# Antibody Fv variants against a Vibrio DUF2218 domain-containing protein

Target, the Vibrio DUF2218 domain-containing protein: MLHAKTHVHSEHVSKYLVVLCRHFARKVHAQWDEWQGIVHFPVGTARMEVDEKRSTLSIFCEAEDDKQLAMLKQVLEQHMEMFARRETIVLIWD

Starting antibody Fv: VH: EVQLVQSGAEVKKPGSSVKVSCKASGGSFRDSTFSWVRQAPGQGLEWMGGIGLKRGYTNYAQKFQGRVTITADESTSTAYMELSSLRSEDTAVYYCARRNVFAPKDDHPSWGQGTLVTVSS VL: NFMLTQPHSVSESPGKTVTISCTRSSGDIDDGLIYWYQQRPGSAPTTVIYRYDERPSGVPDRFSGSIDSSSNSASLTISGLKTEDEADYYCQSYDLDVRAYVFGGGTKLTVL

The two are predicted to dock like this:
């Protein structure tokens, strides 16, 4: 298993968690509550956690190979850009 | 599998407070989210608030904001709901519910047995 | 703020099929996950459907859930009705705007 993680800083991170998970739940298995979520893509999994006091959304990706991990990152990048319409958010992966 | 056992029934006077406990067994306590739901006699279910145990953040229904406090104790695997300034209309059965969105078998809510709180003079 | 509206009561004969609706008043029905709870008289609720259409272990496959965007509603369908299905049924979803869970008003199912 290959891993990647990113951290988003915004006053809107609680909204972004729900909007991302809600959108993906129409297509794949996803579950969330107010503070955390998980999305099961065909190419891998994304876990999401909100730290409200630090205004941080953490996204932890897991995939079997580099191609699948790159596809997972790209899906998340595209959808974050789509939902963060009034601010610029760039995902920097570790 | 995950079981939730709540504290026993209570009779309270108006203006006092009540604290209901919900002890969890099985599953990961730290990854859990707990909700508190009440049901007045003959009425439907009403969400009061919840707590995410990883960081201890709470979220309350506007109706209860300022009167409800939800806490948890990881060492005893117990969640708590305290309701203050009790009125007769707070007479209800109080339920805890628990889920863990990361666990395959815990990704649906499990419910406690309920705690009757009666508020009367 | 949205509401979830359920019929107050439904009834049907044993062996038949019943559908209980849950209509969202504003926003889209698929904006939040849908849960269904069964509550028999004097008992705590139990989960019969989660994530729109999934069943917990031990829930019979005659219970099914669905959503319909055109009517902005979710449905619980119970086929092969049994007398033990007589209960109150509640739907639930999440309202992101006010950060609150919302229950439907509940539906009393009578099996006659």
């Amino acid at each position: 298993m290959l891993h990647a993680k990113t951290h988003v800083h915004s006053e809107h991170v609680s909204k972004y968690l729900v909007v991302l998970c809600r959108h993906f739940a129409r297509k794949v298995h996803a579950q969330w509550d107010e503070w955390q979520g998980i999305v099961h893509f065909p190419v891998g999994t994304a876990r999401m956690e909100v730290d409200e006091k630090r205004s941080t959304l953490s996204i932890f990706c897991e995939a079997e190979d580099d191609k699948q991990l790159a596809m997972l990152k790209q899906v998340l990048e595209q959808h974050m850009e789509m939902f963060a319409r009034r601010e610029t958010i760039v995902l920097i992966w570790d | 599998e995950v079981q939730l056992v709540q504290s026993g029934a209570e009779v309270k006077k108006p203006g006092s407070s009540v604290k209901v406990s919900c002890k969890a067994s099985g599953g990961s306590f730290r990854d859990s989210t707990f909700s508190w739901v009440r049901q007045a006699p003959g009425q439907g279910l009403e969400w009061m608030g919840g707590i995410g145990l990883k960081r201890g953040y709470t979220n309350y229904a506007q109706k209860f904001q300022g009167r409800v406090t939800i806490t948890a104790d990881e060492s005893t695997s117990t969640a708590y709901m305290e309701l203050s300034s009790l009125r007769s209309e707070d007479t209800a059965v109080y339920y805890c519910a628990r889920r863990n969105v990361f666990a395959p078998k815990d990704d649906h809510p499990s419910w406690g047995q309920g705690t009757l709180v009666t508020v009367s003079s | 703020n949205f509401m979830l509206t359920q019929p107050h009561s439904v009834s049907e004969s044993p062996g038949k099929t019943v559908t209980i609706s849950c209509t969202r008043s504003s926003g889209d029905i698929d904006d939040g996950l849908i849960y269904w709870y069964q509550q028999r008289p004097g008992s705590a609720p139990t989960t019969v459907i989660y994530r729109y259409d999934e069943r917990p272990s031990g829930v019979p496959d005659r219970f099914s859930g669905s959503i319909d965007s055109s009517s902005n509603s979710a449905s619980l369908t119970i086929s092969g009705l049994k007398t033990e299905d007589e209960a109150d049924y509640y739907c639930q979803s999440y309202d992101l705007d006010v950060r609150a869970y919302v229950f439907g008003g509940g539906t009393k199912l009578t099996v006659l």

The site centres on the target's strands and loop from His29 to Ile38, together with the strand from Arg47 to Asp51. Helical residues flank it, including Lys15, Val18, Arg22 and Glu52. Numbering is sequential along each chain, and residues named without a chain belong to the target. All structures and binding outcomes here are computational estimates, and none has been measured.

## 1. Heavy-chain T33M + light-chain L33R + light-chain R99N

Heavy-chain Thr33 hydrogen-bonds to target Asp33 and touches Trp35. Light-chain Leu33 rests against Trp32, while light-chain Arg99 hydrogen-bonds to Ser14 and forms a salt bridge with Glu52.

Predicted affinity falls sharply, and the start remains the working design. The complex cannot be modelled reliably, so no single change can be blamed.

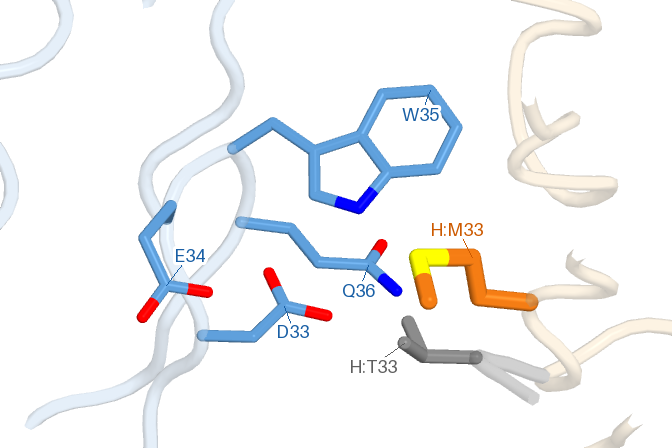
Heavy-chain T33M, with the old side chain gray, the new one orange and target Asp33 to Gln36 blue. In every panel, a dashed line is a polar contact in that particular model; the discussion ignores those that don't recur across predictions.

## 2. Heavy-chain R55K + light-chain D31G + light-chain R99F

Each original residue forms salt bridges: heavy-chain Arg55 with target Asp51, light-chain Asp31 with Arg22 and Arg26, and light-chain Arg99 with Glu52.

This variant is far less likely to bind, by the model, and is dropped. No dependable structure emerges, but removing both light-chain charges may be costly.

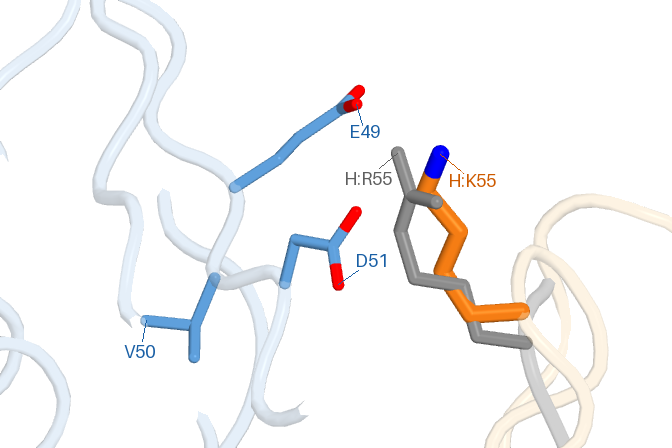
Heavy-chain R55K beside target Glu49, Val50 and Asp51.

## 3. Heavy-chain F102L

In CDR-H3, heavy-chain Phe102 lies against target Gln36, Ile38 and Arg47.

Computed binding is about the same, so phenylalanine stays. Leucine covers the same residues plus Gly37, while heavy-chain Arg99 loses its hydrogen bond to the Trp32 backbone. This patch seems to accept a hydrophobic side chain without an aromatic ring.

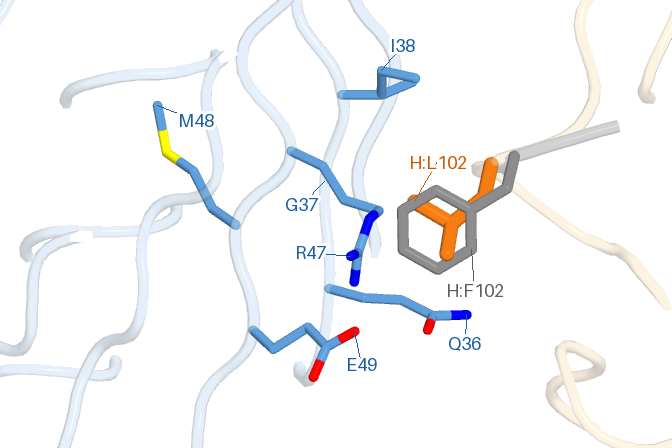
Heavy-chain F102L with target Gln36, Gly37, Ile38 and Arg47.

## 4. Heavy-chain F102D

Aspartate replaces the same phenylalanine over target Gln36, Ile38 and Arg47.

The variant is predicted to bind much more weakly and is set aside. Aspartate only grazes Ile38 and Arg47, and light-chain Arg99 loses its bond to Ser14. A short, charged group probably gives up the nonpolar packing that leucine preserves, and no salt bridge to Arg47 compensates.

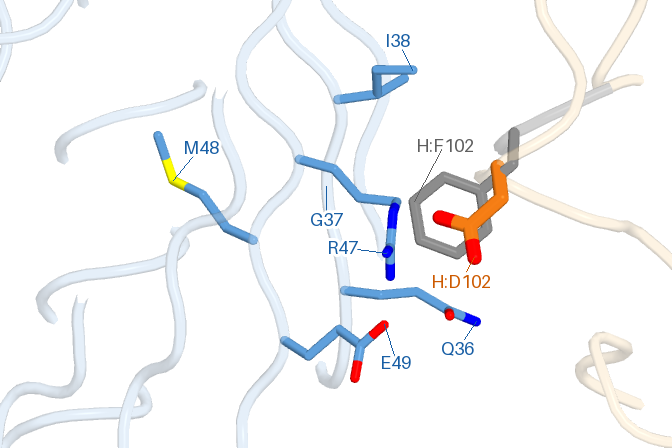
Heavy-chain F102D with target Ile38, Arg47 and Glu49.

## 5. Heavy-chain R55K + light-chain D31T + light-chain R99K

Heavy-chain Arg55 pairs with target Asp51, light-chain Asp31 with Arg22 and Arg26, and light-chain Arg99 with Glu52.

Predicted affinity holds roughly level, and the working design stands. The heavy-chain lysine brushes Glu49, the threonine brushes Val18 and Val19, and the light-chain lysine sits against Glu52. Elsewhere, contacts rearrange, including a new backbone hydrogen bond from heavy-chain Ala103 to Gln31. Step 2 shares R55K, so the difference lies in the light chain, perhaps in keeping a positive charge near Glu52 or avoiding a flexible glycine.

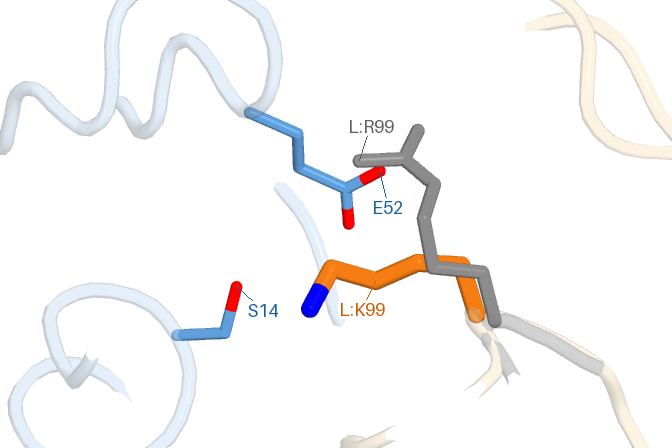
Light-chain R99K near target Ser14 and Glu52, with the old binder laid onto the new pose.

## 6. Heavy-chain D31N

Heavy-chain Asp31 hydrogen-bonds through its backbone to target Gln36.

Computed binding hardly moves, and the change is not kept. Asparagine makes the same bond, which probably depends little on the side chain.

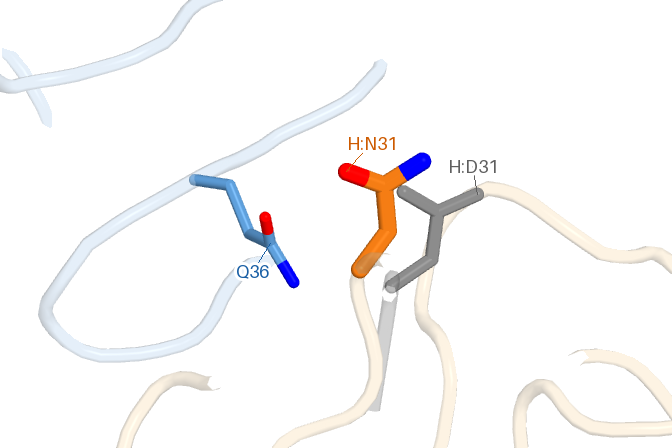
Heavy-chain D31N next to target Gln36.

## 7. Light-chain L33Y

Light-chain Leu33, in CDR-L1, leans on target Trp32.

By the model, the variant is about as likely to bind, so leucine remains. Tyrosine keeps the Trp32 contact, reaches Ala25 and hydrogen-bonds to the Ala30 backbone. However, light-chain Asp31 trades its Arg22 salt bridge for a backbone hydrogen bond, and light-chain Arg99 loses its bond to Ser14. Gains and losses may cancel.

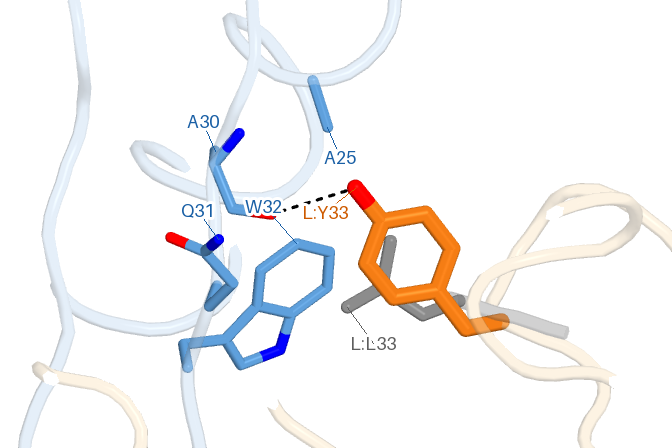
Light-chain L33Y among target Ala25, Ala30, Gln31 and Trp32.

## 8. Heavy-chain V101Y + heavy-chain F102N + light-chain Y52V

Heavy-chain Val101 nestles among target Gln31, Trp32, Asp33 and Gln36, and heavy-chain Phe102 covers the Ile38 patch. Light-chain Tyr52 has no consistent target contact.

Computed binding goes down steeply, and the changes are discarded. With no trustworthy structure, crowding by tyrosine and lost hydrophobic packing with asparagine are only possible explanations.

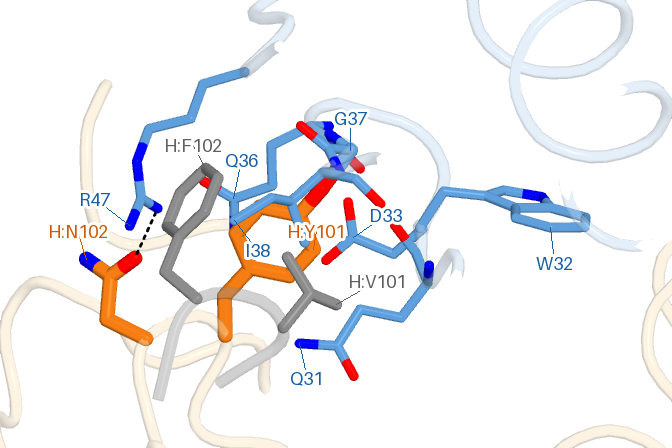
Heavy-chain V101Y + F102N with target Gln31, Trp32, Asp33, Gln36 and Ile38.

## 9. Heavy-chain R99S

Heavy-chain Arg99, in CDR-H3, hydrogen-bonds to the backbone of target Trp32.

Predicted affinity rises, and this becomes the working design. Serine scarcely reaches Asp33, but the antibody shifts. Heavy-chain Thr33 switches its hydrogen bond from Asp33 to Gln36, heavy-chain Tyr57 meets Val50, and heavy-chain Thr58 bonds to Lys53, while heavy-chain Asp31 loses its bond to Gln36. The benefit probably comes from this repositioning, since serine itself contacts so little.

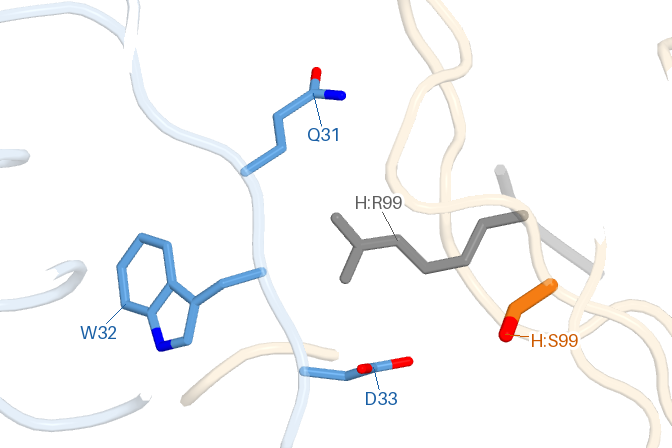
Heavy-chain R99S near target Gln31, Trp32 and Asp33.

## 10. Heavy-chain T58H + light-chain G32N + light-chain R51W

Heavy-chain Thr58 hydrogen-bonds to target Lys53, and light-chain Gly32 skims Glu34. Light-chain Arg51 lies against Gln31 and Trp32, bonding to the latter's backbone.

Predicted affinity is far lower, so the working design is unchanged. The antibody moves again: histidine and asparagine make only marginal contact with Trp35 and Arg22 respectively, and tryptophan settles against His29 and Gln31. Losing the hydrogen bonds to Lys53 and Trp32 may contribute, though the changes cannot be separated.

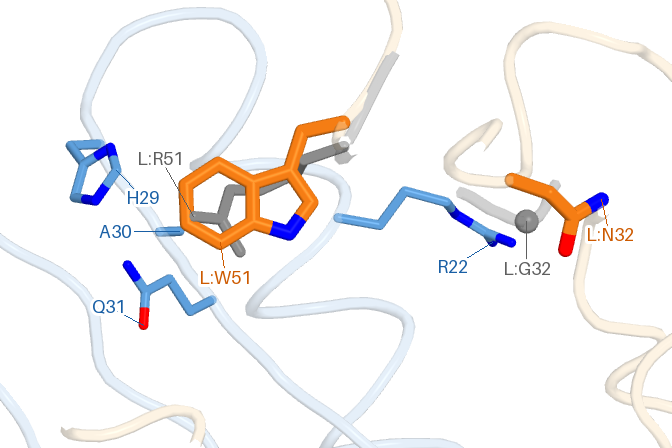
Light-chain R51W + G32N near target Arg22, His29, Ala30 and Gln31, with the old binder laid onto the new pose.

## 11. Heavy-chain Y57N

In the working design, heavy-chain Tyr57 of CDR-H2 rests on target Val50 and Asp51.

The variant is predicted to bind more tightly and is carried forward. Asparagine touches Trp35 and Glu52 and hydrogen-bonds to the backbones of Val50 and Glu52. Heavy-chain Asp31 and Thr33 recover their original hydrogen bonds, while the Lys53 bond disappears. A compact amide likely suits these accessible backbone groups better than a bulky ring.

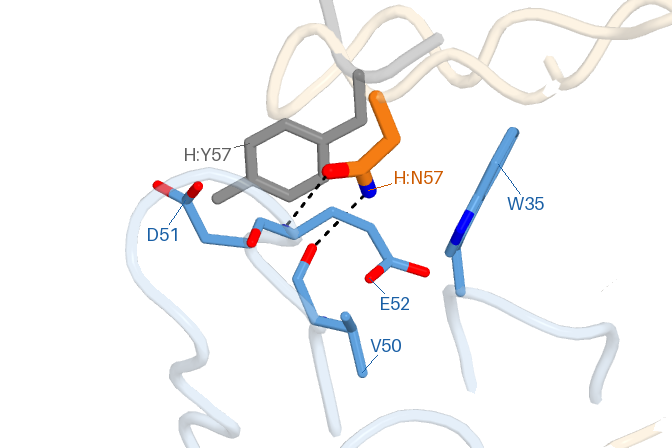
Heavy-chain Y57N with target Trp35 and Val50 to Glu52, with the old binder laid onto the new pose.

## 12. Heavy-chain T33L + F102H + A103Y

Heavy-chain Thr33 bonds to target Asp33 and touches Trp35. Heavy-chain Phe102 covers Gln36, Ile38 and Arg47, and the backbone of heavy-chain Ala103 bonds to Gln31.

Binding becomes much less likely, by the model, and none of the changes is kept. The antibody's placement is uncertain. The missing threonine hydroxyl, the more polar histidine and the bulk of tyrosine could each play a part.

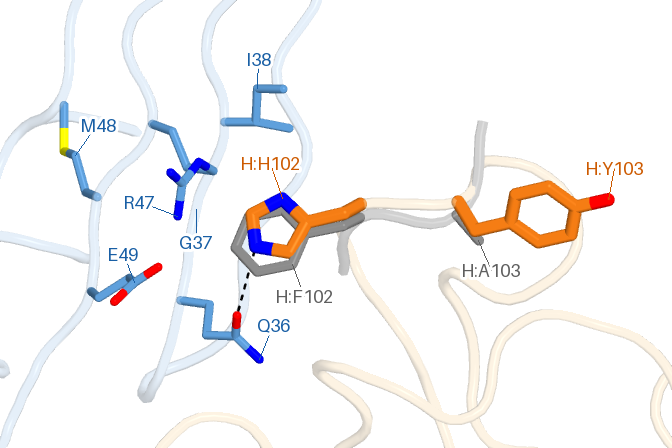
Heavy-chain F102H + A103Y near target Gln36, Ile38, Arg47 and Glu49.

## 13. Heavy-chain L53V + R55Y + S99R

Heavy-chain Leu53 makes no lasting target contact. Heavy-chain Arg55 now forms a salt bridge with target Glu49 and touches Val50 and Asp51, while heavy-chain Ser99 just reaches Asp33.

Computed binding goes up, giving a new working design. Tyrosine lies along Glu49, Val50 and Asp51 and hydrogen-bonds to Glu49. Valine stays off the target, and the restored arginine only brushes Trp32 and Asp33. Heavy-chain Asp107 gains a hydrogen bond to Gln31, and light-chain Asp31 gains a salt bridge and a backbone bond to Arg22. Tyrosine's fit along the strand is a plausible contributor, but no variant isolates it.

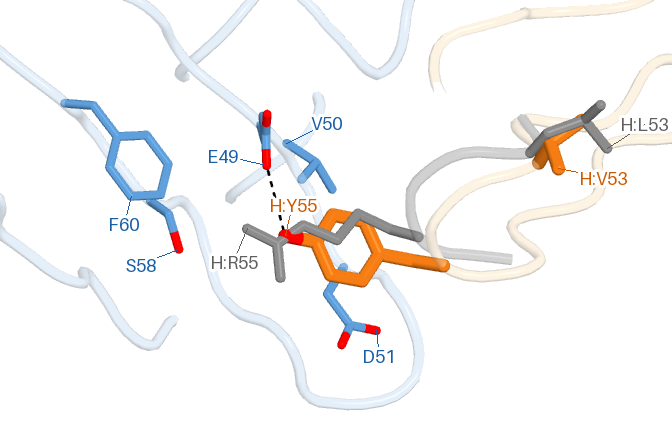
Heavy-chain R55Y + L53V with target Glu49, Val50 and Asp51.

## 14. Light-chain I34V

Light-chain Ile34, in CDR-L1, has no persistent contact with the target.

Predicted affinity is essentially unchanged, and isoleucine stays. Valine also sits apart from the target, which likely explains why losing a methyl group matters little.

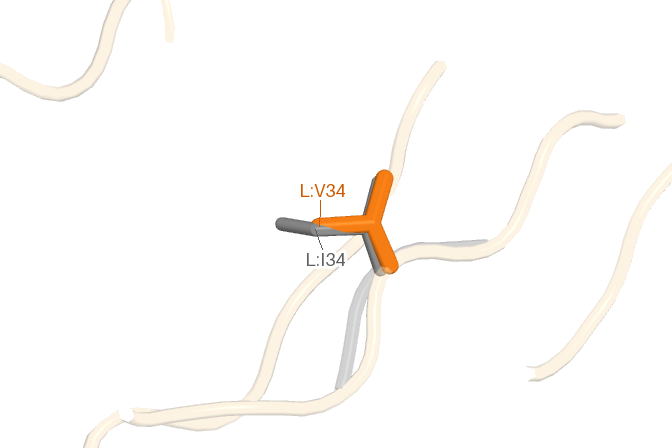
Light-chain I34V, with no target residue close enough to be drawn.

## 15. Heavy-chain D31L + Y55F + T58V

Heavy-chain Asp31 bonds through its backbone to target Gln36. Heavy-chain Tyr55 covers Glu49 to Asp51 and bonds to Glu49, while heavy-chain Thr58 lightly contacts Trp35 and Glu52.

The variant is predicted to bind about as tightly and is not adopted. Leucine retains the backbone bond, phenylalanine keeps the packing without the hydrogen bond, and valine grazes Trp35. The tyrosine ring may therefore matter more than its hydroxyl, although the other changes could mask a loss.

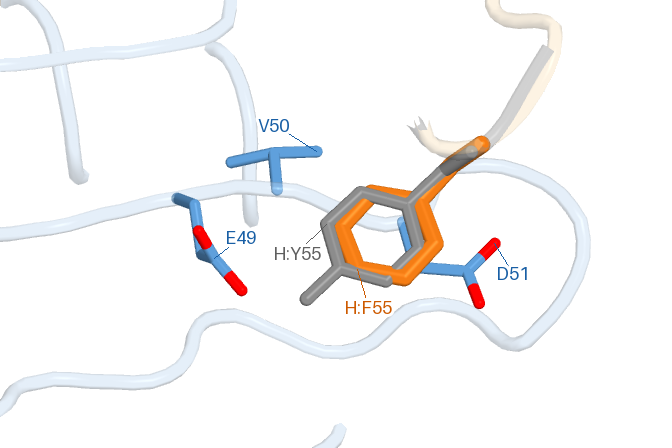
Heavy-chain Y55F against target Glu49, Val50 and Asp51.

## The final design and what the target wants

The best design is that of step 13: VH: EVQLVQSGAEVKKPGSSVKVSCKASGGSFRDSTFSWVRQAPGQGLEWMGGIGVKYGNTNYAQKFQGRVTITADESTSTAYMELSSLRSEDTAVYYCARRNVFAPKDDHPSWGQGTLVTVSS VL: NFMLTQPHSVSESPGKTVTISCTRSSGDIDDGLIYWYQQRPGSAPTTVIYRYDERPSGVPDRFSGSIDSSSNSASLTISGLKTEDEADYYCQSYDLDVRAYVFGGGTKLTVL

It differs from the start by heavy-chain L53V + R55Y + Y57N, since heavy-chain position 99 returns to arginine. Its predicted affinity is far higher than the start's, and its interface is modelled with confidence.

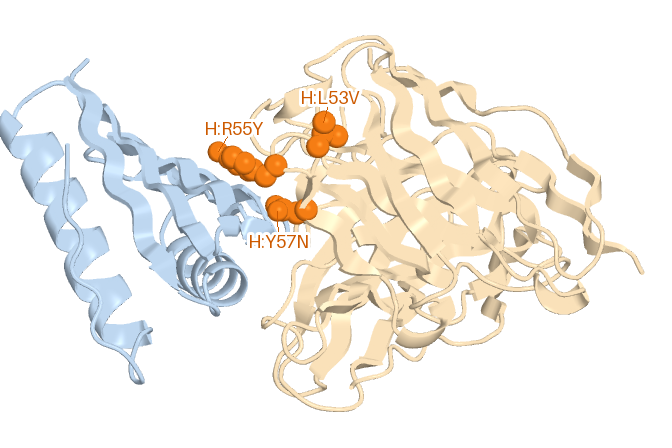
The whole final complex, with the target pale blue, the binder pale orange and side chains that differ from the start as orange spheres.

The predictions favor a hydrophobic centre in CDR-H3: compact heavy-chain Val101 against target Gln31 to Asp33, and phenylalanine or leucine at heavy-chain 102 over Ile38 and Arg47. Along Glu49 to Glu52, they favor asparagine at heavy-chain 57 for backbone hydrogen bonds and, less certainly, an aromatic ring at heavy-chain 55.

Around these, the favored design keeps heavy-chain Thr33 bonded to Asp33, light-chain Arg51 beside Gln31, light-chain Leu33 on Trp32 and a positive charge at light-chain 99 near Glu52. Support for these comes mostly from combined changes. Heavy-chain 31, which bonds through its backbone, appears tolerant.

The clearest thing to avoid is aspartate at heavy-chain 102. The predictions also disfavor combinations that put polar residues there, enlarge its neighbours, replace heavy-chain Thr33 with a larger nonpolar residue, or remove the positive charge at light-chain 51 or 99.